Scientist: What surface of the target does this nanobody cover?

Colleague: It lies across exposed strands of a HicB-like antitoxin domain protein from Pseudomonadota, reaching the neighboring loops and a helix. All structures and binding outcomes here are computer predictions, not measurements.

Scientist: Here are the sequences, each numbered straight along its chain.

Target: MRYPIAIEIGTGETAYGIVVPDLPGCFSAGDTLDEAVVGAGEAVTGWIEAMPGAGGVVPAASAMAAIQGEPAYAGWLFDVVVVEPTDYSGIG

Starting nanobody: EVQLVESGGGLVQAGGSLRLFCAASGFTASNYVMAWLRQAPGKRREWVALIFSRGLTLYADSVKDRFTISRDNAKNTVSLQMNSLKPEDTAIYFCARLSGFNFGLWGQGTQVTVSS

Predicted starting complex, target first:
């Protein structure tokens, strides 16, 4: 599964922050880009694992262009997080 | 020492307002993604609001348009203004700093009780 992410670029003083716009409550942060992106993958995995237990449906990913067009993310970096479907093979 | 201390909780009637404060020490709060979370009795902890280092704010749907997260960089504090309170807003409210996908630092919380 692939989800677009928006990344607030950190500096020598400020942390990176990540939003997964299609998954409400799914966030990550880190002192480095790698830490934040790894955390985003973990956040997406945990978010999706919680959904079937709650009876919810996993949201479809938006097109990247829609995320990039959001004025709130002006100046942010954009990427894709890929999560392995093996976490869903046991339906749980 | 790095710590977060919440204050401002209390008992309030439905429809009322309350302002929570979070004092950060040992680090500069405006350099991080800061959040308010809450945990009602018998329920899972849920996010309420986030503020990113450059000021973007995000809110849970259940509190949108009623709650406002803000910060005072001179005082190194993060605040949560809560308006139009409902009994379902009753919870322990925690201030937290996001690290990875988890909140690695948070305080002991402040109780908010909304009576009908």
């Amino acid at each position: 599964m692939r989800y677009p992410i928006a990344i607030e670029i950190g500096t020598g003083e400020t942390a990176y922050g990540i939003v997964v716009p299609d998954l409400p409550g799914c966030f990550s942060a880190g002192d480095t880009l790698d830490e934040a992106v790894v955390g985003a993958g973990e956040a997406v995995t945990g978010w999706i694992e919680a959904m079937p237990g709650a009876g919810g449906v996993v949201p479809a990913a938006s097109a990247m262009a829609a995320i990039q067009g959001e004025p709130a993310y002006a100046g942010w970096l954009f990427d894709v997080v890929v999560v392995e479907p093996t976490d869903y093979s046991g339906i749980g | 020492e790095v710590q977060l201390v919440e204050s401002g909780g209390g008992l309030v009637q439905a429809g009322g307002s309350l302002r929570l404060f979070c004092a950060a020490s040992g680090f500069t709060a405006s350099n991080y993604v800061m959040a308010w979370l809450r945990q009602a009795p018998g329920k899972r902890r849920e996010w309420v609001a986030l503020i990113f280092s450059r000021g973007l704010t995000l809110y849970a749907d259940s509190v949108k348009d009623r709650f406002t997260i803000s910060r005072d960089n001179a005082k190194n504090t993060v605040s949560l203004q809560m308006n139009s309170l409902k009994p379902e807003d009753t919870a322990i409210y925690f201030c937290a700093r996001l690290s990875g996908f988890n909140f690695g630092l948070w305080g002991q919380g402040t109780q908010v009780t909304v009576s009908s």

What happens in the trial of L50→F and F52→D, both in CDR2?

Colleague: L50 rests on the target's F27, and F52 on its E8, G17, V19 and W76. The pair is predicted to impair binding severely, leaving no reliable pose. A carboxylate probably suits this largely nonpolar patch poorly, though either swap could be responsible.

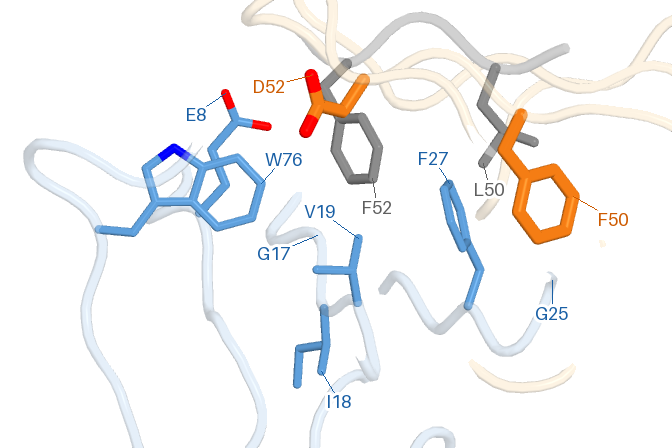
Binder swaps L50→F and F52→D near target E8, V19, F27 and W76, with old side chains gray, new ones orange and target residues blue. Dashes in these pictures mark polar contacts in a single prediction; the text counts only contacts that most of the models share.

Scientist: And F52→I with R54→S?

Colleague: F52 covers that patch, while R54 hydrogen-bonds to the target's E8 and I9 backbone. The calculation strongly disfavors the pair. No dependable pose emerges, perhaps because both side chains shrink.

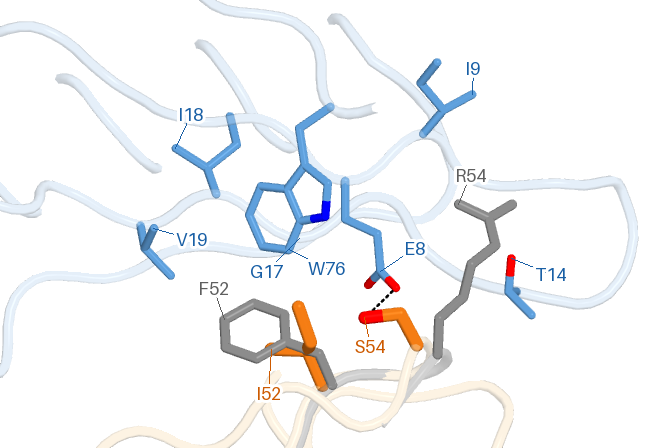
Swaps F52→I and R54→S near target E8, I9, V19 and W76.

Scientist: What about G100→R in CDR3?

Colleague: G100 bonds through its backbone to the target's S28 and A29. Predicted binding is essentially unchanged, so the starting sequence remains the working design. Arginine keeps those bonds and adds a salt bridge to target E42, whose benefit may be offset by shedding water.

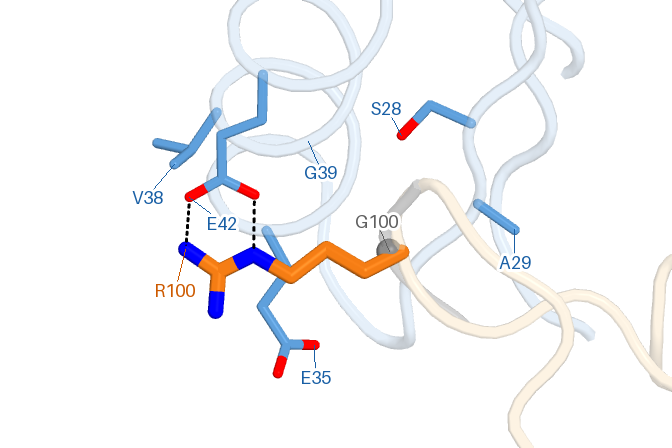
Swap G100→R near target S28, A29 and E42.

Scientist: Suppose we pair S53→G with R54→S.

Colleague: Both original residues bond to the target's E8, and S53 also touches its T14. This version is less likely to bind, by the model. S54 bonds to E8, but these positions lose their contacts with target T14 and I9, plausibly loosening the loop.

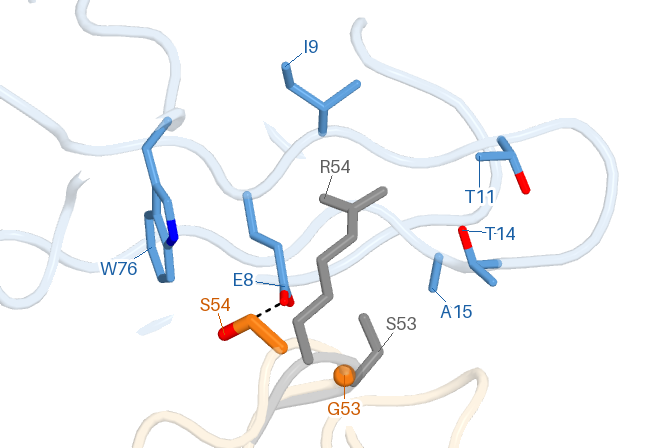
Swaps S53→G and R54→S near target E8, I9 and T14.

Scientist: How about S53→Y and S99→F?

Colleague: S53 offers its hydroxyl to target E8, while S99 in CDR3 grazes target A29. Together the swaps are predicted to impair binding. Y53 lies against the target's E8, T14 and A15 but loses the side-chain bond, and F99 makes only glancing contact. Bulk seems a poor substitute for that bond.

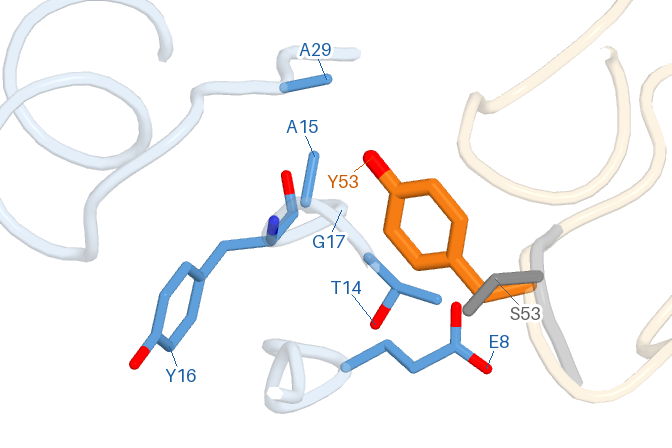
Swap S53→Y near target E8, T14 and A15.

Scientist: And L50→P, S53→E and R54→K together?

Colleague: L50 touches target F27, and the other two grip target E8. The calculation disfavors this combination. P50 retains its contact, but E53 puts negative charge beside E8 and K54 lacks the bond to target I9. Repulsion is one likely contributor.

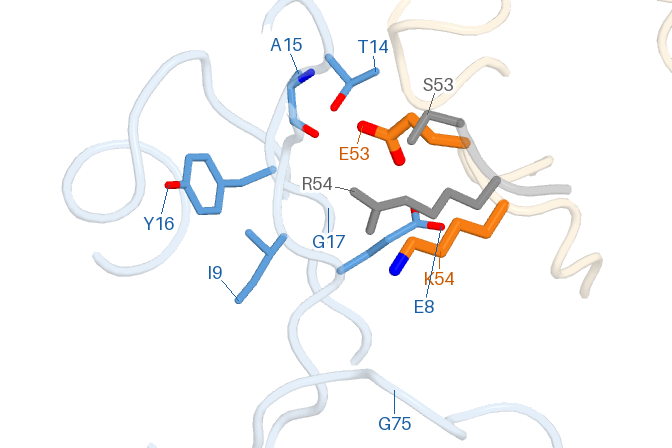
Swaps S53→E and R54→K near target E8 and I9.

Scientist: What does S53→T do alone?

Colleague: The serine bonds to target E8 and touches T14. Threonine is predicted to improve binding and enters the working design. Its contacts are the same, so they don't explain the gain; its branching might steady the hydroxyl.

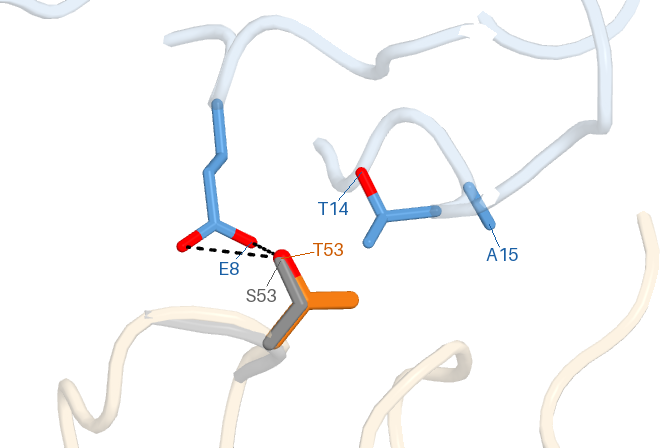
Swap S53→T near target E8, T14 and A15.

Scientist: What about G100→R with F101→N?

Colleague: G100 bonds to target S28 and A29, while F101 leans on the target helix at G39, E42 and A43. This design is more likely to bind, by the model, and both swaps stay. R100 touches target V38 and forms a salt bridge with E42, which N101 only brushes. Since arginine alone was neutral earlier, removing the ring may matter, but F101→N is never tested separately.

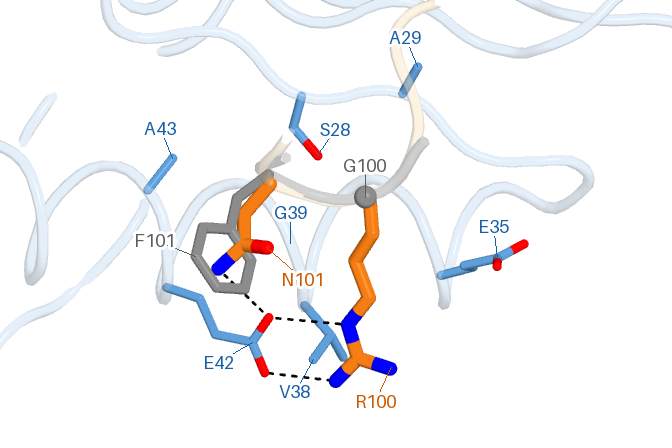
Swaps G100→R and F101→N near target V38, E42 and A43.

Scientist: How do N31→S, L98→V and F103→Y fare?

Colleague: N31 in CDR1 bonds to the backbone of target E13 and A15 and packs against E13 and T14. In CDR3, L98 now skims target F27 and A29, and F103 has no lasting contact. The trio is disfavored by the calculation. V98 and Y103 both pack on F27, but the binder's L58 leaves it, and S31 keeps only the hydrogen bonds. Those losses may outweigh the gains.

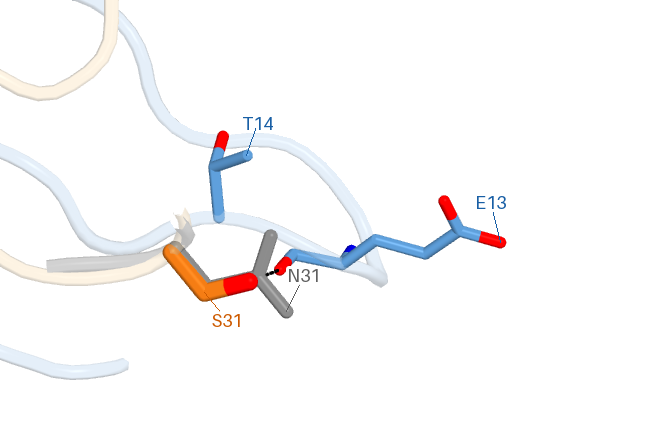
Swap N31→S near target E13 and T14.

Scientist: And L50→A by itself?

Colleague: The leucine sits against target F27. The calculation shows no clear preference, so the working design stands. Alanine still touches F27, binder F52 joins it, and the framework's R44 and W47 reach the target's A50 and P24, respectively. Leucine's bulk seems dispensable.

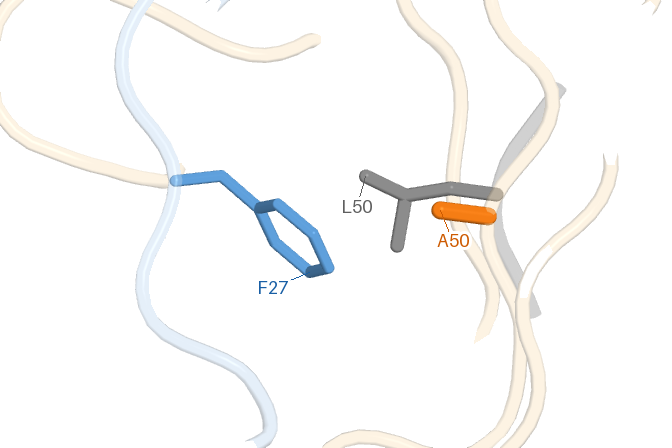
Swap L50→A near target F27.

Scientist: What of L50→I, F52→W and G55→S?

Colleague: L50 meets target F27, F52 covers target E8, G17, I18 and W76, and G55 grazes E8. These swaps are predicted to impair binding. W52 spreads onto target V19 and F27 but leaves E8, I50 keeps its contact, and S55 has none that lasts. The larger ring or the loss of glycine may distort the loop.

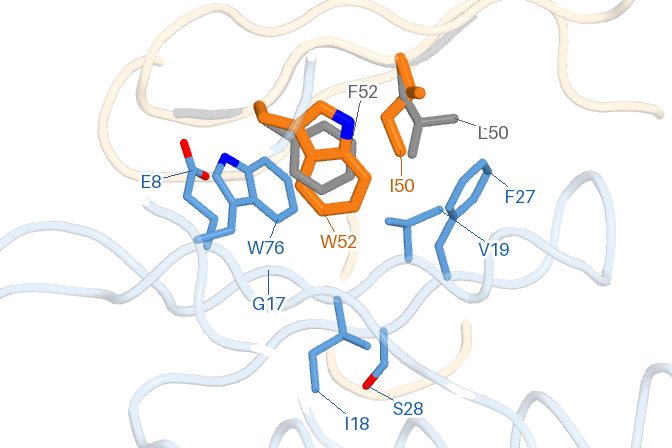
Swaps L50→I and F52→W near target E8, V19, F27 and W76.

Scientist: Suppose we combine N31→S, T53→G and L98→G.

Colleague: N31 and T53 hold the target's E8 to A15 stretch, and L98 lightly meets target F27 and A29. By the model, this design is far less likely to bind. Positions 31 and 53 lose their packing, G53 has no hydroxyl for E8, and binder W47 and L58 slip off F27. Several supports probably weaken at once.

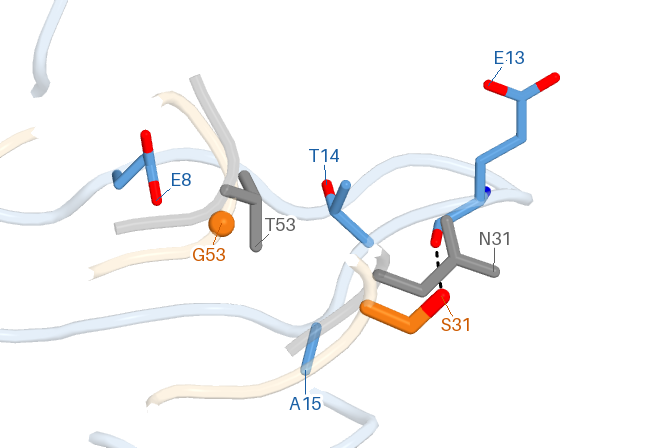
Swaps N31→S and T53→G near target E8, E13 and T14.

Scientist: Does L58→I matter?

Colleague: This CDR2 leucine touches target V19 and F27. Predicted binding stays about level, and the swap isn't kept. Isoleucine covers the same residues, suggesting that either nonpolar shape fits.

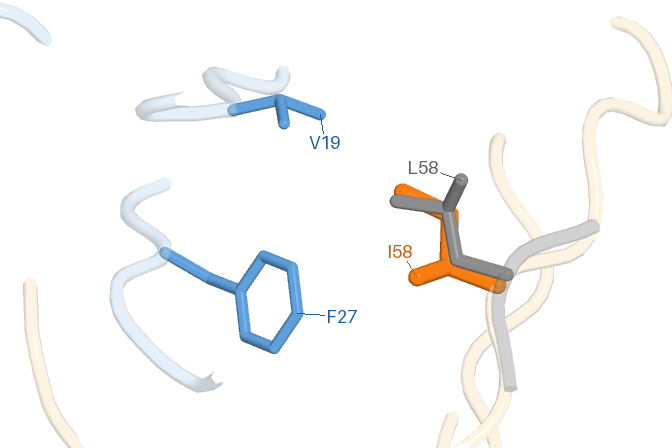
Swap L58→I near target V19 and F27.

Scientist: And N31→G, F52→L and S99→T?

Colleague: N31 holds the loop around target E13, F52 lies beside target W76, and S99 brushes target A29. The calculation disfavors the set. G31 retains only the bond to target A15, L52 trades target I18 for V19, and T99 adds nothing. Losing the amide or the ring could account for it.

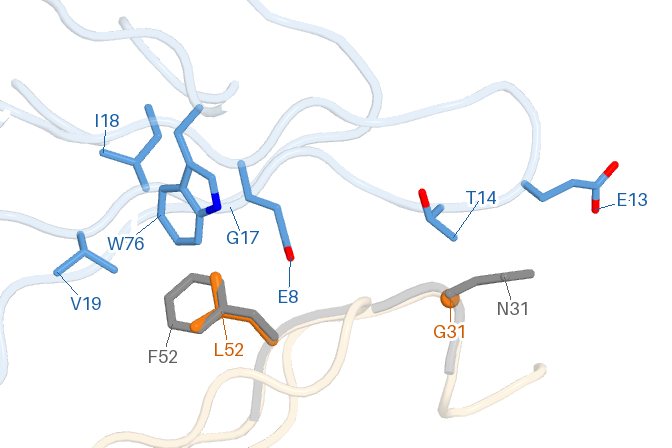
Swaps N31→G and F52→L near target E13, T14, V19 and W76.

Scientist: How about F52→M with T53→S?

Colleague: F52 covers target G17, I18 and W76, while T53 bonds to target E8 and touches T14. A large impairment of binding is predicted. M52 reaches much the same patch, and S53 trades T14 for a bond to target A15. Undoing the threonine probably costs something, and flexible methionine may fit less snugly than a flat ring.

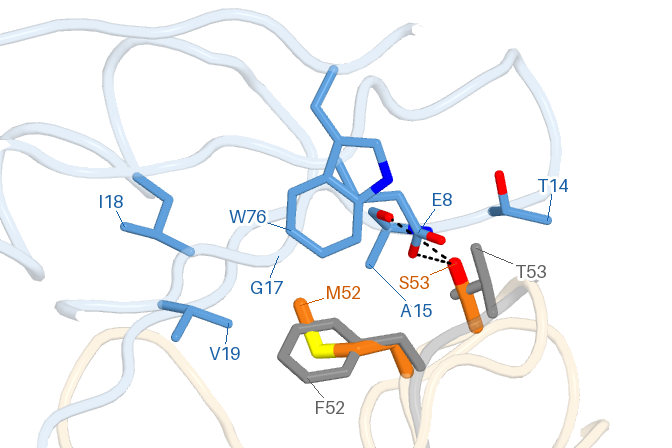
Swaps F52→M and T53→S near target E8, T14 and W76.

Scientist: What about L50→A, L98→V and F103→Y?

Colleague: L50 touches target F27, L98 barely reaches it, and F103 has no steady partner. The calculation favors this combination, which becomes the working design. All three new residues pack on F27, V98 also meets target S28, and Y103 bonds to the backbone of target G25. Binder R44 and W47 again reach target A50 and P24. The two CDR3 swaps were disfavored alongside N31→S, so retaining N31, making room with alanine, or both may matter.

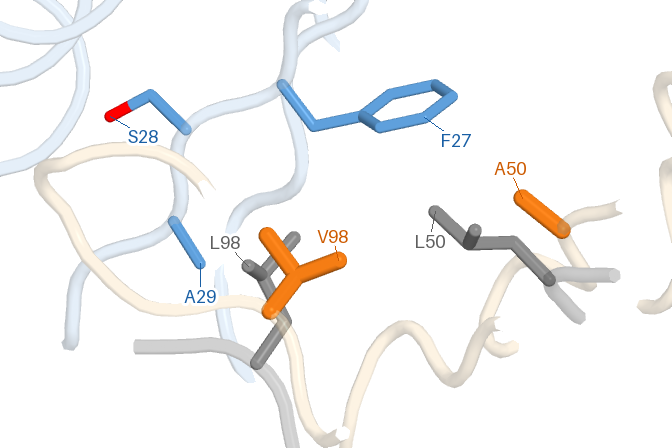
Swaps L50→A and L98→V near target F27, S28 and A29.

Scientist: Which design comes out best overall?

Colleague: That one, carrying L50→A, S53→T, L98→V, G100→R, F101→N and F103→Y. Its interface is confidently modelled, and its predicted binding is far better than at the start.

Final nanobody: EVQLVESGGGLVQAGGSLRLFCAASGFTASNYVMAWLRQAPGKRREWVAAIFTRGLTLYADSVKDRFTISRDNAKNTVSLQMNSLKPEDTAIYFCARVSRNNYGLWGQGTQVTVSS

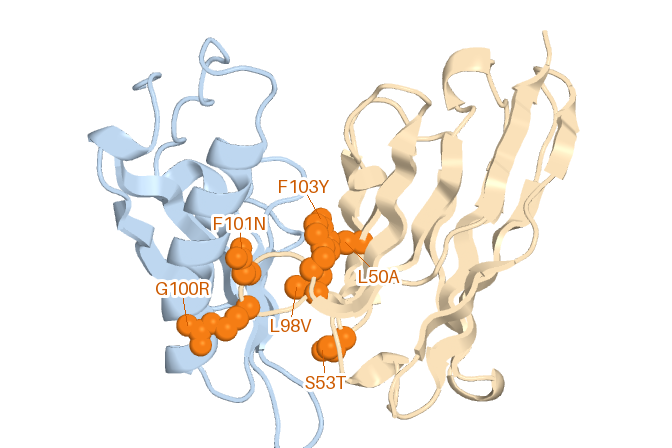
The final complex, with the target pale blue, the binder pale orange and side chains that differ from the start as orange spheres.

Scientist: So what does this target want from a binder?

Colleague: The predictions favor nonpolar cover over the target's V19, F27 and W76, supplied by the binder's W47, F52, L56 and L58, with A50, V98 and Y103 together closing around F27. At the polar edge, they favor threonine at binder position 53 for target E8, flanked by binder N31 and R54. In CDR3, they favor R100 paired with N101 facing target E42, while backbone bonds from binder positions 99, 100 and 102 hold the target's F27 to A29 strand.

They argue against acid beside target E8, glycine or bulk at binder position 53, and replacing binder N31, F52 or R54, although each of those warnings comes from swaps made in combination.